Interviewer: The target is (4S)-4-hydroxy-5-phosphonooxypentane-2,3-dione isomerase: MFAVVVTLNFDPATEDEFMPLMRENVRATFHNEPGCHQFDLCTDPDRPGEVFLYETYEDAAAFQTHLKTPHFLAFDAAVQHLVTGRDVRTFVNVSAHPNPNAATQ

The starting binder is a nanobody: QGQLVESGGGLVQPGGSLRLSCADAGSTFRLSDMAWYRQAPGKERELVARIGYNGGTNYADFVKGRFTISRDNAKSTLYLQMNSLKPEDTAMYYCARANWYSGEVYDYWGQGTRVTVSA

Computed backbone of the complex, before any changes:
Amino acid sequence: MFAVVVTLNFDPATEDEFMPLMRENVRATFHNEPGCHQFDLCTDPDRPGEVFLYETYEDAAAFQTHLKTPHFLAFDAAVQHLVTGRDVRTFVNVSAHPNPNAATQ
Amino acid sequence: QGQLVESGGGLVQPGGSLRLSCADAGSTFRLSDMAWYRQAPGKERELVARIGYNGGTNYADFVKGRFTISRDNAKSTLYLQMNSLKPEDTAMYYCARANWYSGEVYDYWGQGTRVTVSA
């Protein structure tokens, strides 16, 4: 399992433009890429203009496939003028531990 | 991808200087980490210097203060100022750009510019 940890920043005044594009990228990735296992979009009202993404893939090759998908390329083209900063880290070793109380999710 | 174009290479004597440029026709330059790599004939490509989208720099040990990487986001151009050149610096020099979303993986490369240092 391969993890991708992303923080993106944008001007808070552009939230109404940025957030729908981000939500569509999350939705399309999770529904159209069998190699994507998790894709969480996190926000905090105390940090406007910031999103945090936690993404897991089967392996690094599945993440490279993600970067070439039509929905990612559309997201990339639409969002790049809105992004003011980013931090991306990847992890090749992931110890995923299922929550024993998550049977009703 | 043919989006990165290097220039500024040439023939120079030992102790001389060159300034390499890399023009990026892509739209993501300001968000991208950039690097210079070099490759001498028969050798593996090696990192020379890198610069983050926010301006942080890192140099290979063999540079020893002789080279300076810089970027101009308004012109979408990466630079390498090379001073005190040595015959060992003879190589093809490549500009590399990381995908802005994936980070440190350099997926985009130029065709290179040749640097020859000889008496």
């Amino acid at each position: 399992m391969f993890a991708v940890v992303v923080t993106l920043n944008f001007d808070p005044a552009t939230e109404d433009e940025f957030m729908p594009l981000m939500r569509e990228n999350v939705r399309a990735t999770f529904h159209n890429e069998p190699g994507c296992h998790q894709f969480d979009l996190c926000t905090d009202p105390d940090r406007p203009g910031e999103v945090f993404l936690y993404e897991t893939y089967e392996d690094a090759a599945a993440f490279q496939t993600h970067l070439k998908t039509p929905h990612f390329l559309a997201f990339d083209a639409a969002v790049q003028h809105l992004v003011t900063g980013r931090d991306v880290r990847t992890f090749v070793n992931v110890s995923a531990h299922p929550n024993p109380n998550a049977a009703t999710q | 991808q043919g989006q990165l174009v290097e220039s500024g290479g040439g023939l120079v004597q030992p102790g001389g200087s060159l300034r390499l440029s890399c023009a990026d026709a892509g739209s993501t330059f300001r968000l991208s980490d950039m690097a210079w790599y070099r490759q001498a004939p028969g050798k593996e490509r090696e990192l020379v210097a890198r610069i983050g989208y926010n301006g942080g720099t890192n140099y290979a040990d063999f540079v020893k203060g002789r080279f300076t990487i810089s970027r101009d986001n308004a012109k979408s151009t990466l630079y390498l100022q090379m001073n005190s050149l040595k015959p060992e610096d003879t190589a093809m020099y490549y500009c590399a750009r990381a995908n802005w979303y994936s980070g440190e993986v350099y997926d985009y490369w130029g065709q290179g510019t040749r640097v020859t240092v000889s008496a």

Where do they meet?

Designer: Every structure and outcome here is a model's prediction, with nothing measured experimentally. Numbering is sequential along each chain, not an antibody scheme. In the binder's CDR1, Ser27, Thr28, Arg30 and Leu31 gather around target Gln80 and Val83, while Asp33 forms a salt bridge with target Arg86. Tyr53 in CDR2 lies against the strand carrying that arginine. In CDR3, Trp100 meets target Asp76, Val79 and Val83, and Tyr101 reaches target Glu55 amid hydrophobic side chains.

Interviewer: What happens with R30S and L31I in CDR1?

Designer: That candidate is a poorer predicted binder. In the parent sequence, Arg30 hydrogen-bonds to the backbone of target Gln80 and Val83, and Leu31 rests against both. The candidate has no reliable pose, so contacts cannot tell us which mutation hurts.

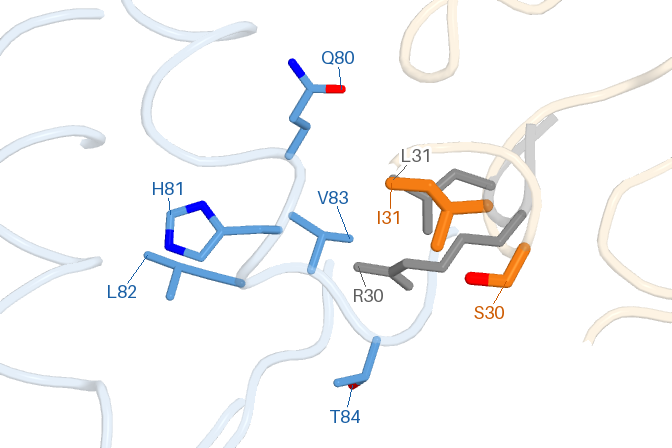
L31I and R30S, with old side chains in gray and new ones in orange, beside target Gln80 and Val83 in blue. Only one of the repeated predictions is pictured each time, with dashes for its possible hydrogen bonds; the text follows the consensus of the predictions, so the two can differ.

Interviewer: And R30S with Y101V in CDR3?

Designer: The modelled interaction gets much weaker. Besides Arg30, this removes a tyrosine that hydrogen-bonds to target Glu55 and touches target Val6, Leu53, Phe63, Leu67 and Phe72. Valine is probably too short to fill that space, though the new arrangement is uncertain.

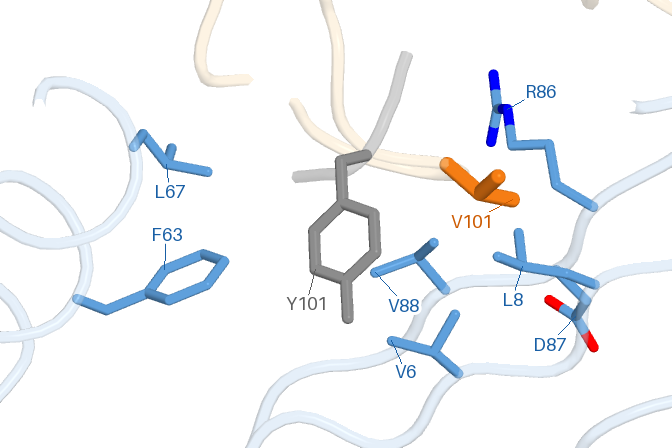
Y101V, laid onto the earlier design's pose, near target Val6, Phe63 and Leu67.

Interviewer: What about S27N alone?

Designer: It is predicted to be tolerated, with no real gain, so the parent sequence stays. Ser27 hydrogen-bonds to target Gln80, whereas asparagine finds no lasting partner. That bond seems to contribute little here.

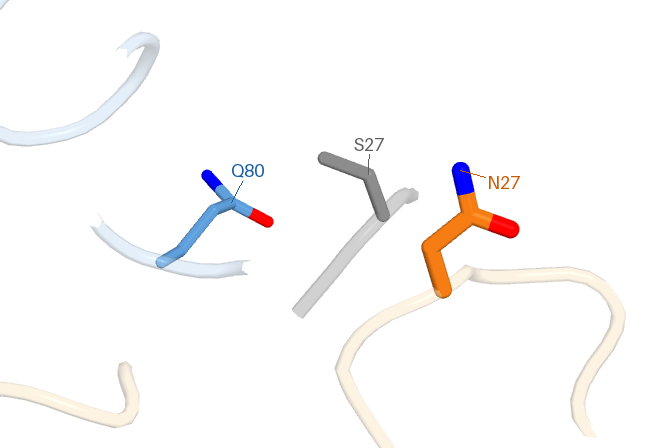
S27N beside target Gln80.

Interviewer: How does N99H in CDR3 fare?

Designer: It is predicted to stabilize the complex and joins the parent sequence. Asn99 only grazes target Leu67, while histidine lies against target Phe72 and hydrogen-bonds to target Asp76. A polar ring plausibly suits this mixed aromatic and acidic surface, even though Trp100 loses packing against target Asp76, and Ser102 against target Phe63.

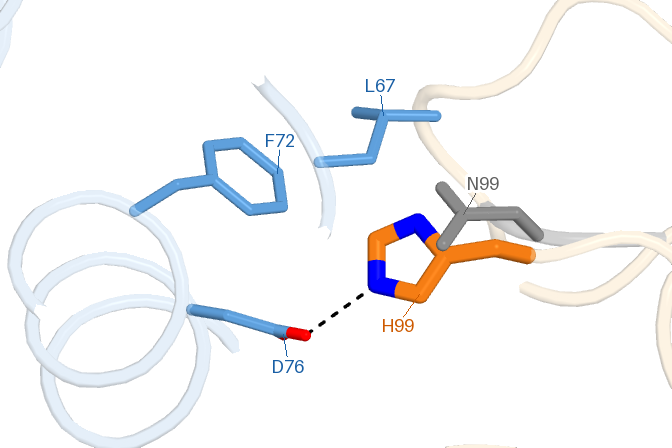
N99H near target Leu67, Phe72 and Asp76.

Interviewer: What do Y53V and Y101F do together?

Designer: They come out far behind in the prediction. Tyr53 covers target Gly85 and Arg86 and hydrogen-bonds to the latter's backbone. Valine lacks its broad ring, and Phe101 lacks the hydroxyl that bonds to target Glu55. Either loss could matter, and there is no trustworthy pose to examine.

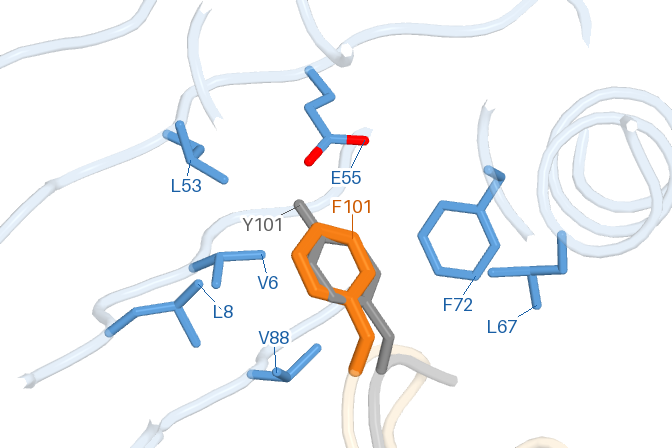
Y101F near target Val6, Glu55, Leu67 and Phe72.

Interviewer: And H99G with Y101L, both in CDR3?

Designer: The pair is predicted to be damaging. Glycine gives up the histidine's contacts with target Phe72 and Asp76. Leu101 keeps only target Phe72 among the tyrosine's partners. Trp100 also shifts its packing from target Leu8 to Asp76 and Gln80. The smaller residues probably leave the site underfilled.

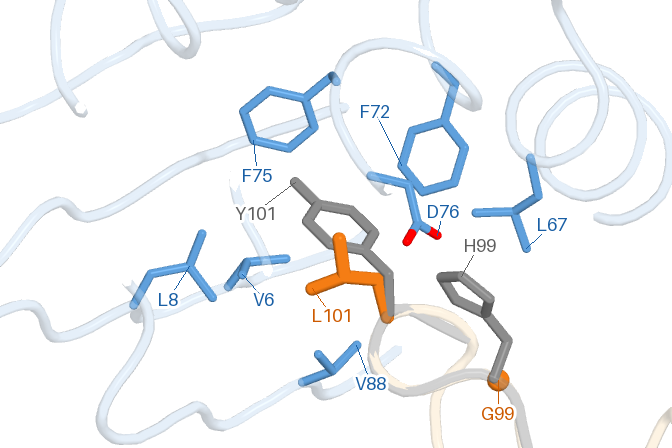
Y101L and H99G near target Leu67, Phe72 and Asp76.

Interviewer: What does W100I do?

Designer: It is predicted to destabilize the complex severely. In the parent sequence, Trp100 nestles among target Leu8, Val79, Val83 and Arg86 and hydrogen-bonds to target Asp76. The candidate cannot be placed with confidence, but hydrophobicity alone appears insufficient: isoleucine has neither the indole's breadth nor its hydrogen-bond donor.

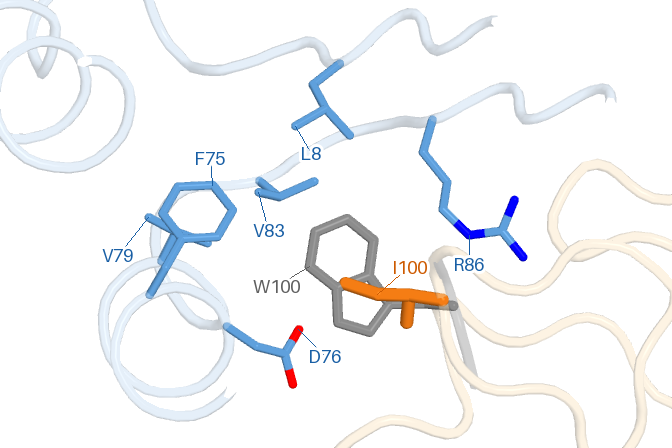
W100I near target Leu8, Asp76, Val79 and Val83.

Interviewer: Suppose Y101F comes with T28P in CDR1?

Designer: The modelled interaction gets weaker. Phe101 still sits against target Val6, Leu67 and Phe72 and adds Leu53, but loses Phe63 and the bond to Glu55. Pro28 presses on target Gln80, which threonine only brushes, and Ser27 loses its bond there. Leaving the glutamate without its partner may be costly, although this pair does not isolate that effect.

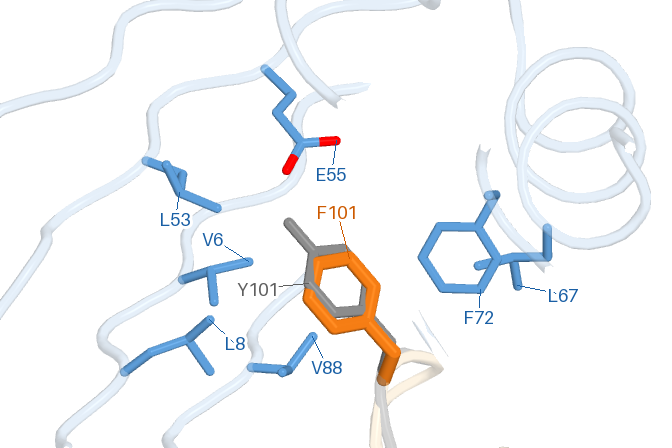
Y101F among target Val6, Leu53, Glu55 and Phe72.

Interviewer: How about S32N in CDR1 with G103P in CDR3?

Designer: This candidate comes out ahead in the prediction and becomes the parent sequence. Binder position 32 skims target Arg86 either way. Pro103 settles against target Val88, which glycine hardly reaches, and Ser102 gains a hydrogen bond to target Gln64. Proline adds nonpolar surface and may stiffen the loop, but the credit belongs to the pair.

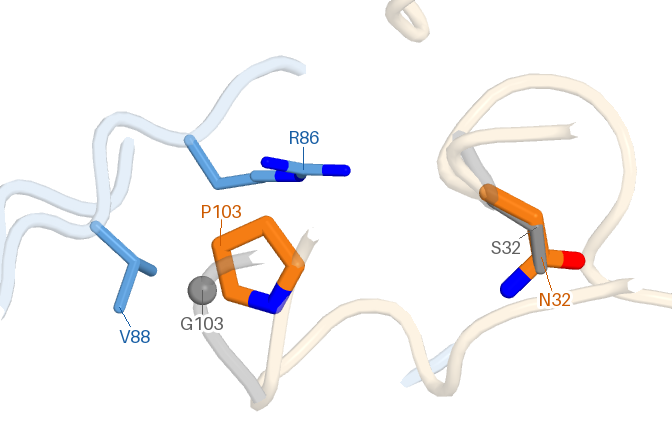
G103P and S32N beside target Arg86 and Val88.

Interviewer: What follows from N32D and W100M?

Designer: A much poorer predicted binder. Asp32 remains at the fringe of target Arg86, forming no salt bridge. Met100 keeps the backbone hydrogen bond to that arginine and leans on it, but loses target Leu8, Asp76, Val79 and Val83. Tyr101 also loses target Glu55 and Phe63, suggesting that tryptophan helps position its neighbor.

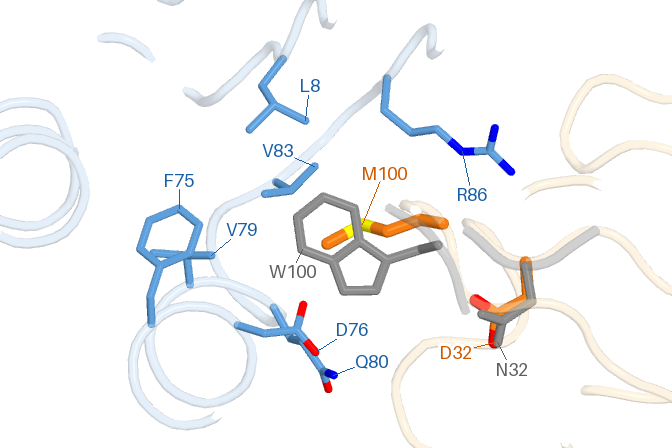
W100M and N32D near target Asp76, Val79, Val83 and Arg86.

Interviewer: And T28N with R30H in CDR1?

Designer: They are predicted to destabilize the complex. Asn28 preserves the packing against target Gln80 and adds a hydrogen bond to target Asp76. His30, however, scarcely reaches target Gln80 and Val83, so the arginine's bonds to their backbone disappear. Arginine's reach may be worth more than the added bond.

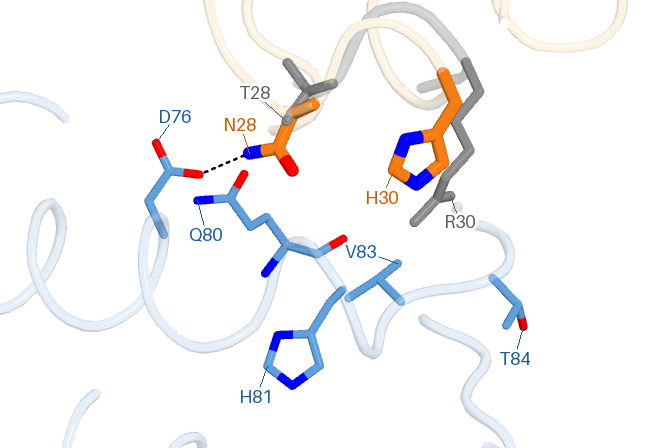
R30H and T28N near target Asp76, Gln80 and Val83.

Interviewer: What about Y53W with Y101R?

Designer: That combination is predicted to be highly damaging. Trp53 maintains the hydrogen bond to the backbone of target Arg86, and Arg101 forms a salt bridge with target Glu55. Yet position 101 loses target Val6, Trp100 loses target Val79 and Val83, and Ser27 loses its bond to target Gln80. The salt bridge may not repay the lost packing and the cost of putting a charge in hydrophobic surroundings.

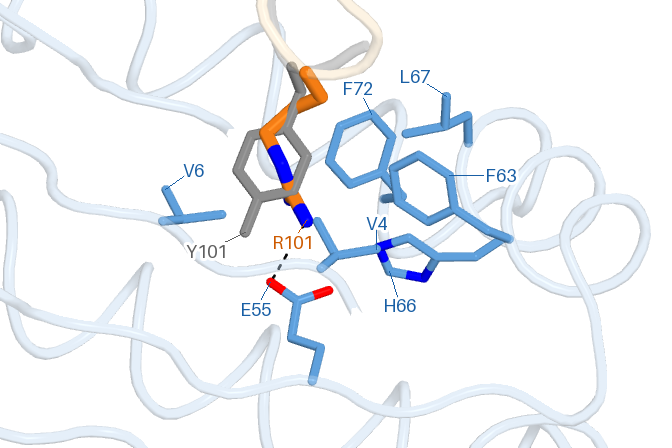
Y101R near target Val6, Glu55, Phe63 and Phe72.

Interviewer: How do S102G and Y106F in CDR3 fare?

Designer: They are predicted to be advantageous, and both enter the parent sequence. Gly102 gives up the serine's bond to target Gln64, and position 106 has no persistent target contact before or after. Nearby, His99 gains target Leu67 but loses its bond to target Asp76, Trp100 trades packing on target Leu8 for Asp76 and Arg86, and Pro103 leaves target Val88. Glycine may let the loop resettle, but these exchanges do not clearly explain the gain.

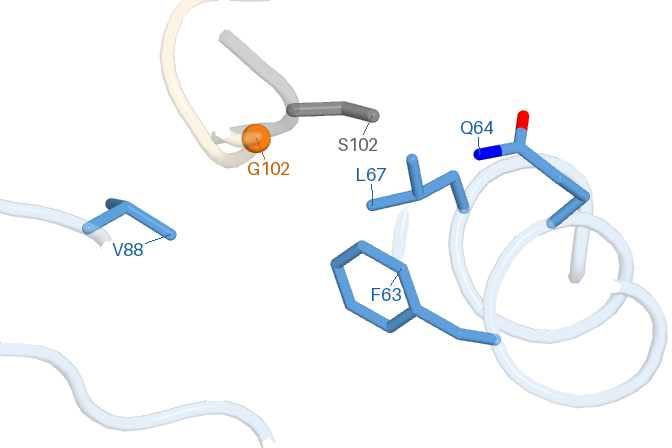
S102G near target Phe63, Gln64 and Val88.

Interviewer: And W100L with G102S?

Designer: The candidate falls far behind in the prediction, with no dependable pose. It restores the earlier serine and removes the indole that spans target Asp76, Val79, Val83 and Arg86. Since earlier parent sequences accommodate Ser102, losing tryptophan is the likelier cause.

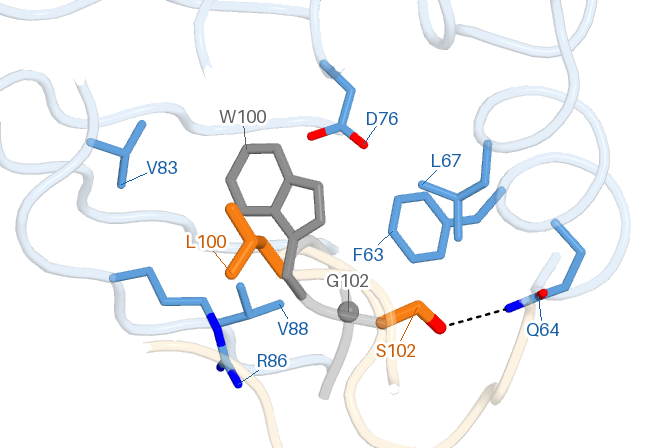
W100L and G102S near target Gln64, Asp76, Val83 and Arg86.

Interviewer: What does L31Q do by itself?

Designer: The modelled interaction gets far weaker. Leu31 fits against target Gln80 and Val83 while its backbone hydrogen-bonds to target Arg86. Where glutamine would sit is unclear, but a polar amide is probably a poor substitute in that nonpolar packing.

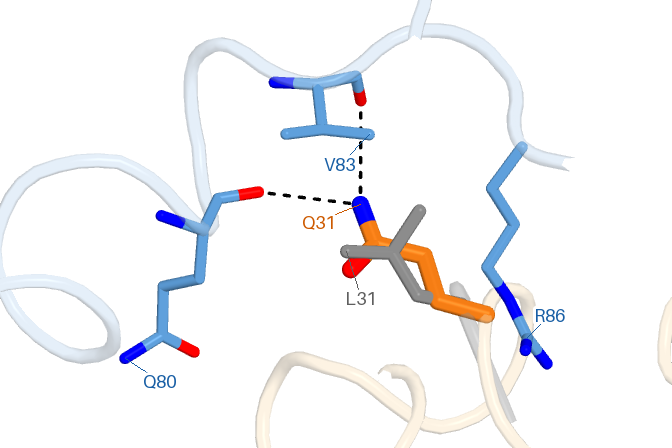
L31Q beside target Gln80, Val83 and Arg86.

Interviewer: And S27G with L31I?

Designer: This is a much poorer predicted binder. Gly27 loses the hydrogen bond to target Gln80. Ile31 retains target Gln80 and the backbone bond to target Arg86, but loses target Val83, and some CDR3 contacts rearrange. Given that S27N is tolerated, isoleucine's different branching is a plausible cause, though glycine could also loosen CDR1.

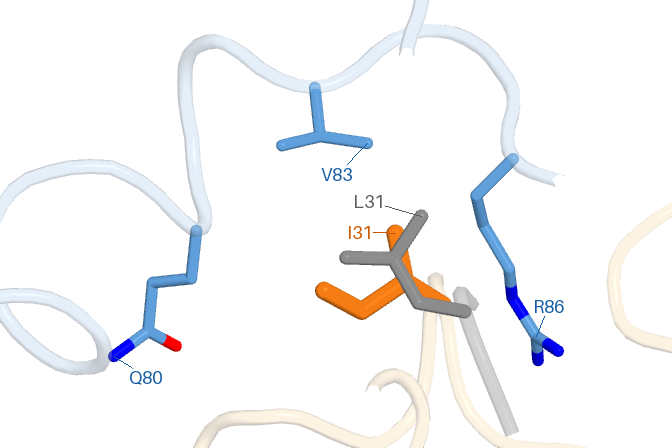
L31I beside target Gln80, Val83 and Arg86.

Interviewer: Which design is best overall?

Designer: The one carrying S32N, N99H, S102G, G103P and Y106F. It is a far better predicted binder than the starting nanobody, with a confidently modelled interface.

Its sequence is: QGQLVESGGGLVQPGGSLRLSCADAGSTFRLNDMAWYRQAPGKERELVARIGYNGGTNYADFVKGRFTISRDNAKSTLYLQMNSLKPEDTAMYYCARAHWYGPEVFDYWGQGTRVTVSA

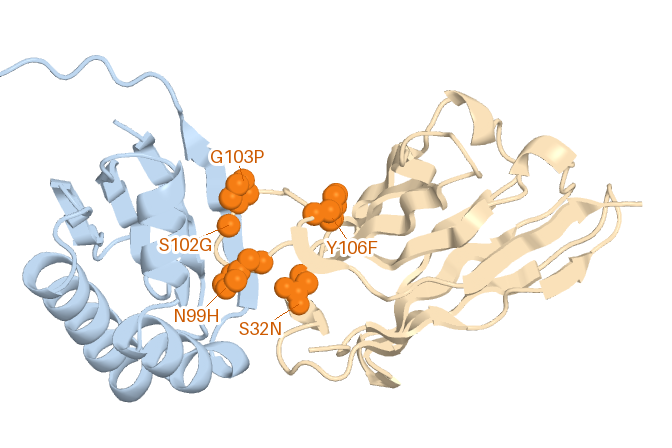
The whole final complex, with the target in pale blue, the binder in pale orange and side chains that differ from the start as orange spheres.

Interviewer: So what does this target want from a binder?

Designer: The predictions favor an aromatic core in CDR3 that combines packing with hydrogen bonding. Tryptophan at 100 covers target Val79 and Val83 and bonds to target Asp76. Tyrosine at 101 fits among target Val6, Phe63, Leu67 and Phe72 and offers its hydroxyl to target Glu55.

Around that core, they favor leucine at 31 against target Val83, a long arginine at 30 to reach the target backbone, and histidine at 99 against target Phe72. Binder Asp33 and Tyr53 engage target Arg86, although no candidate isolates their contributions. Glycine at 102 and proline at 103, which ends up against target Thr90, appear to suit the loop, but each arrives with a second mutation.

The predictions argue against aliphatic replacements for either core aromatic, a polar or beta-branched residue at 31, and a shorter side chain at 30. Candidates with phenylalanine or arginine at 101 also fall behind. The predicted gains come from adjusting the residues around the core while keeping the core itself intact.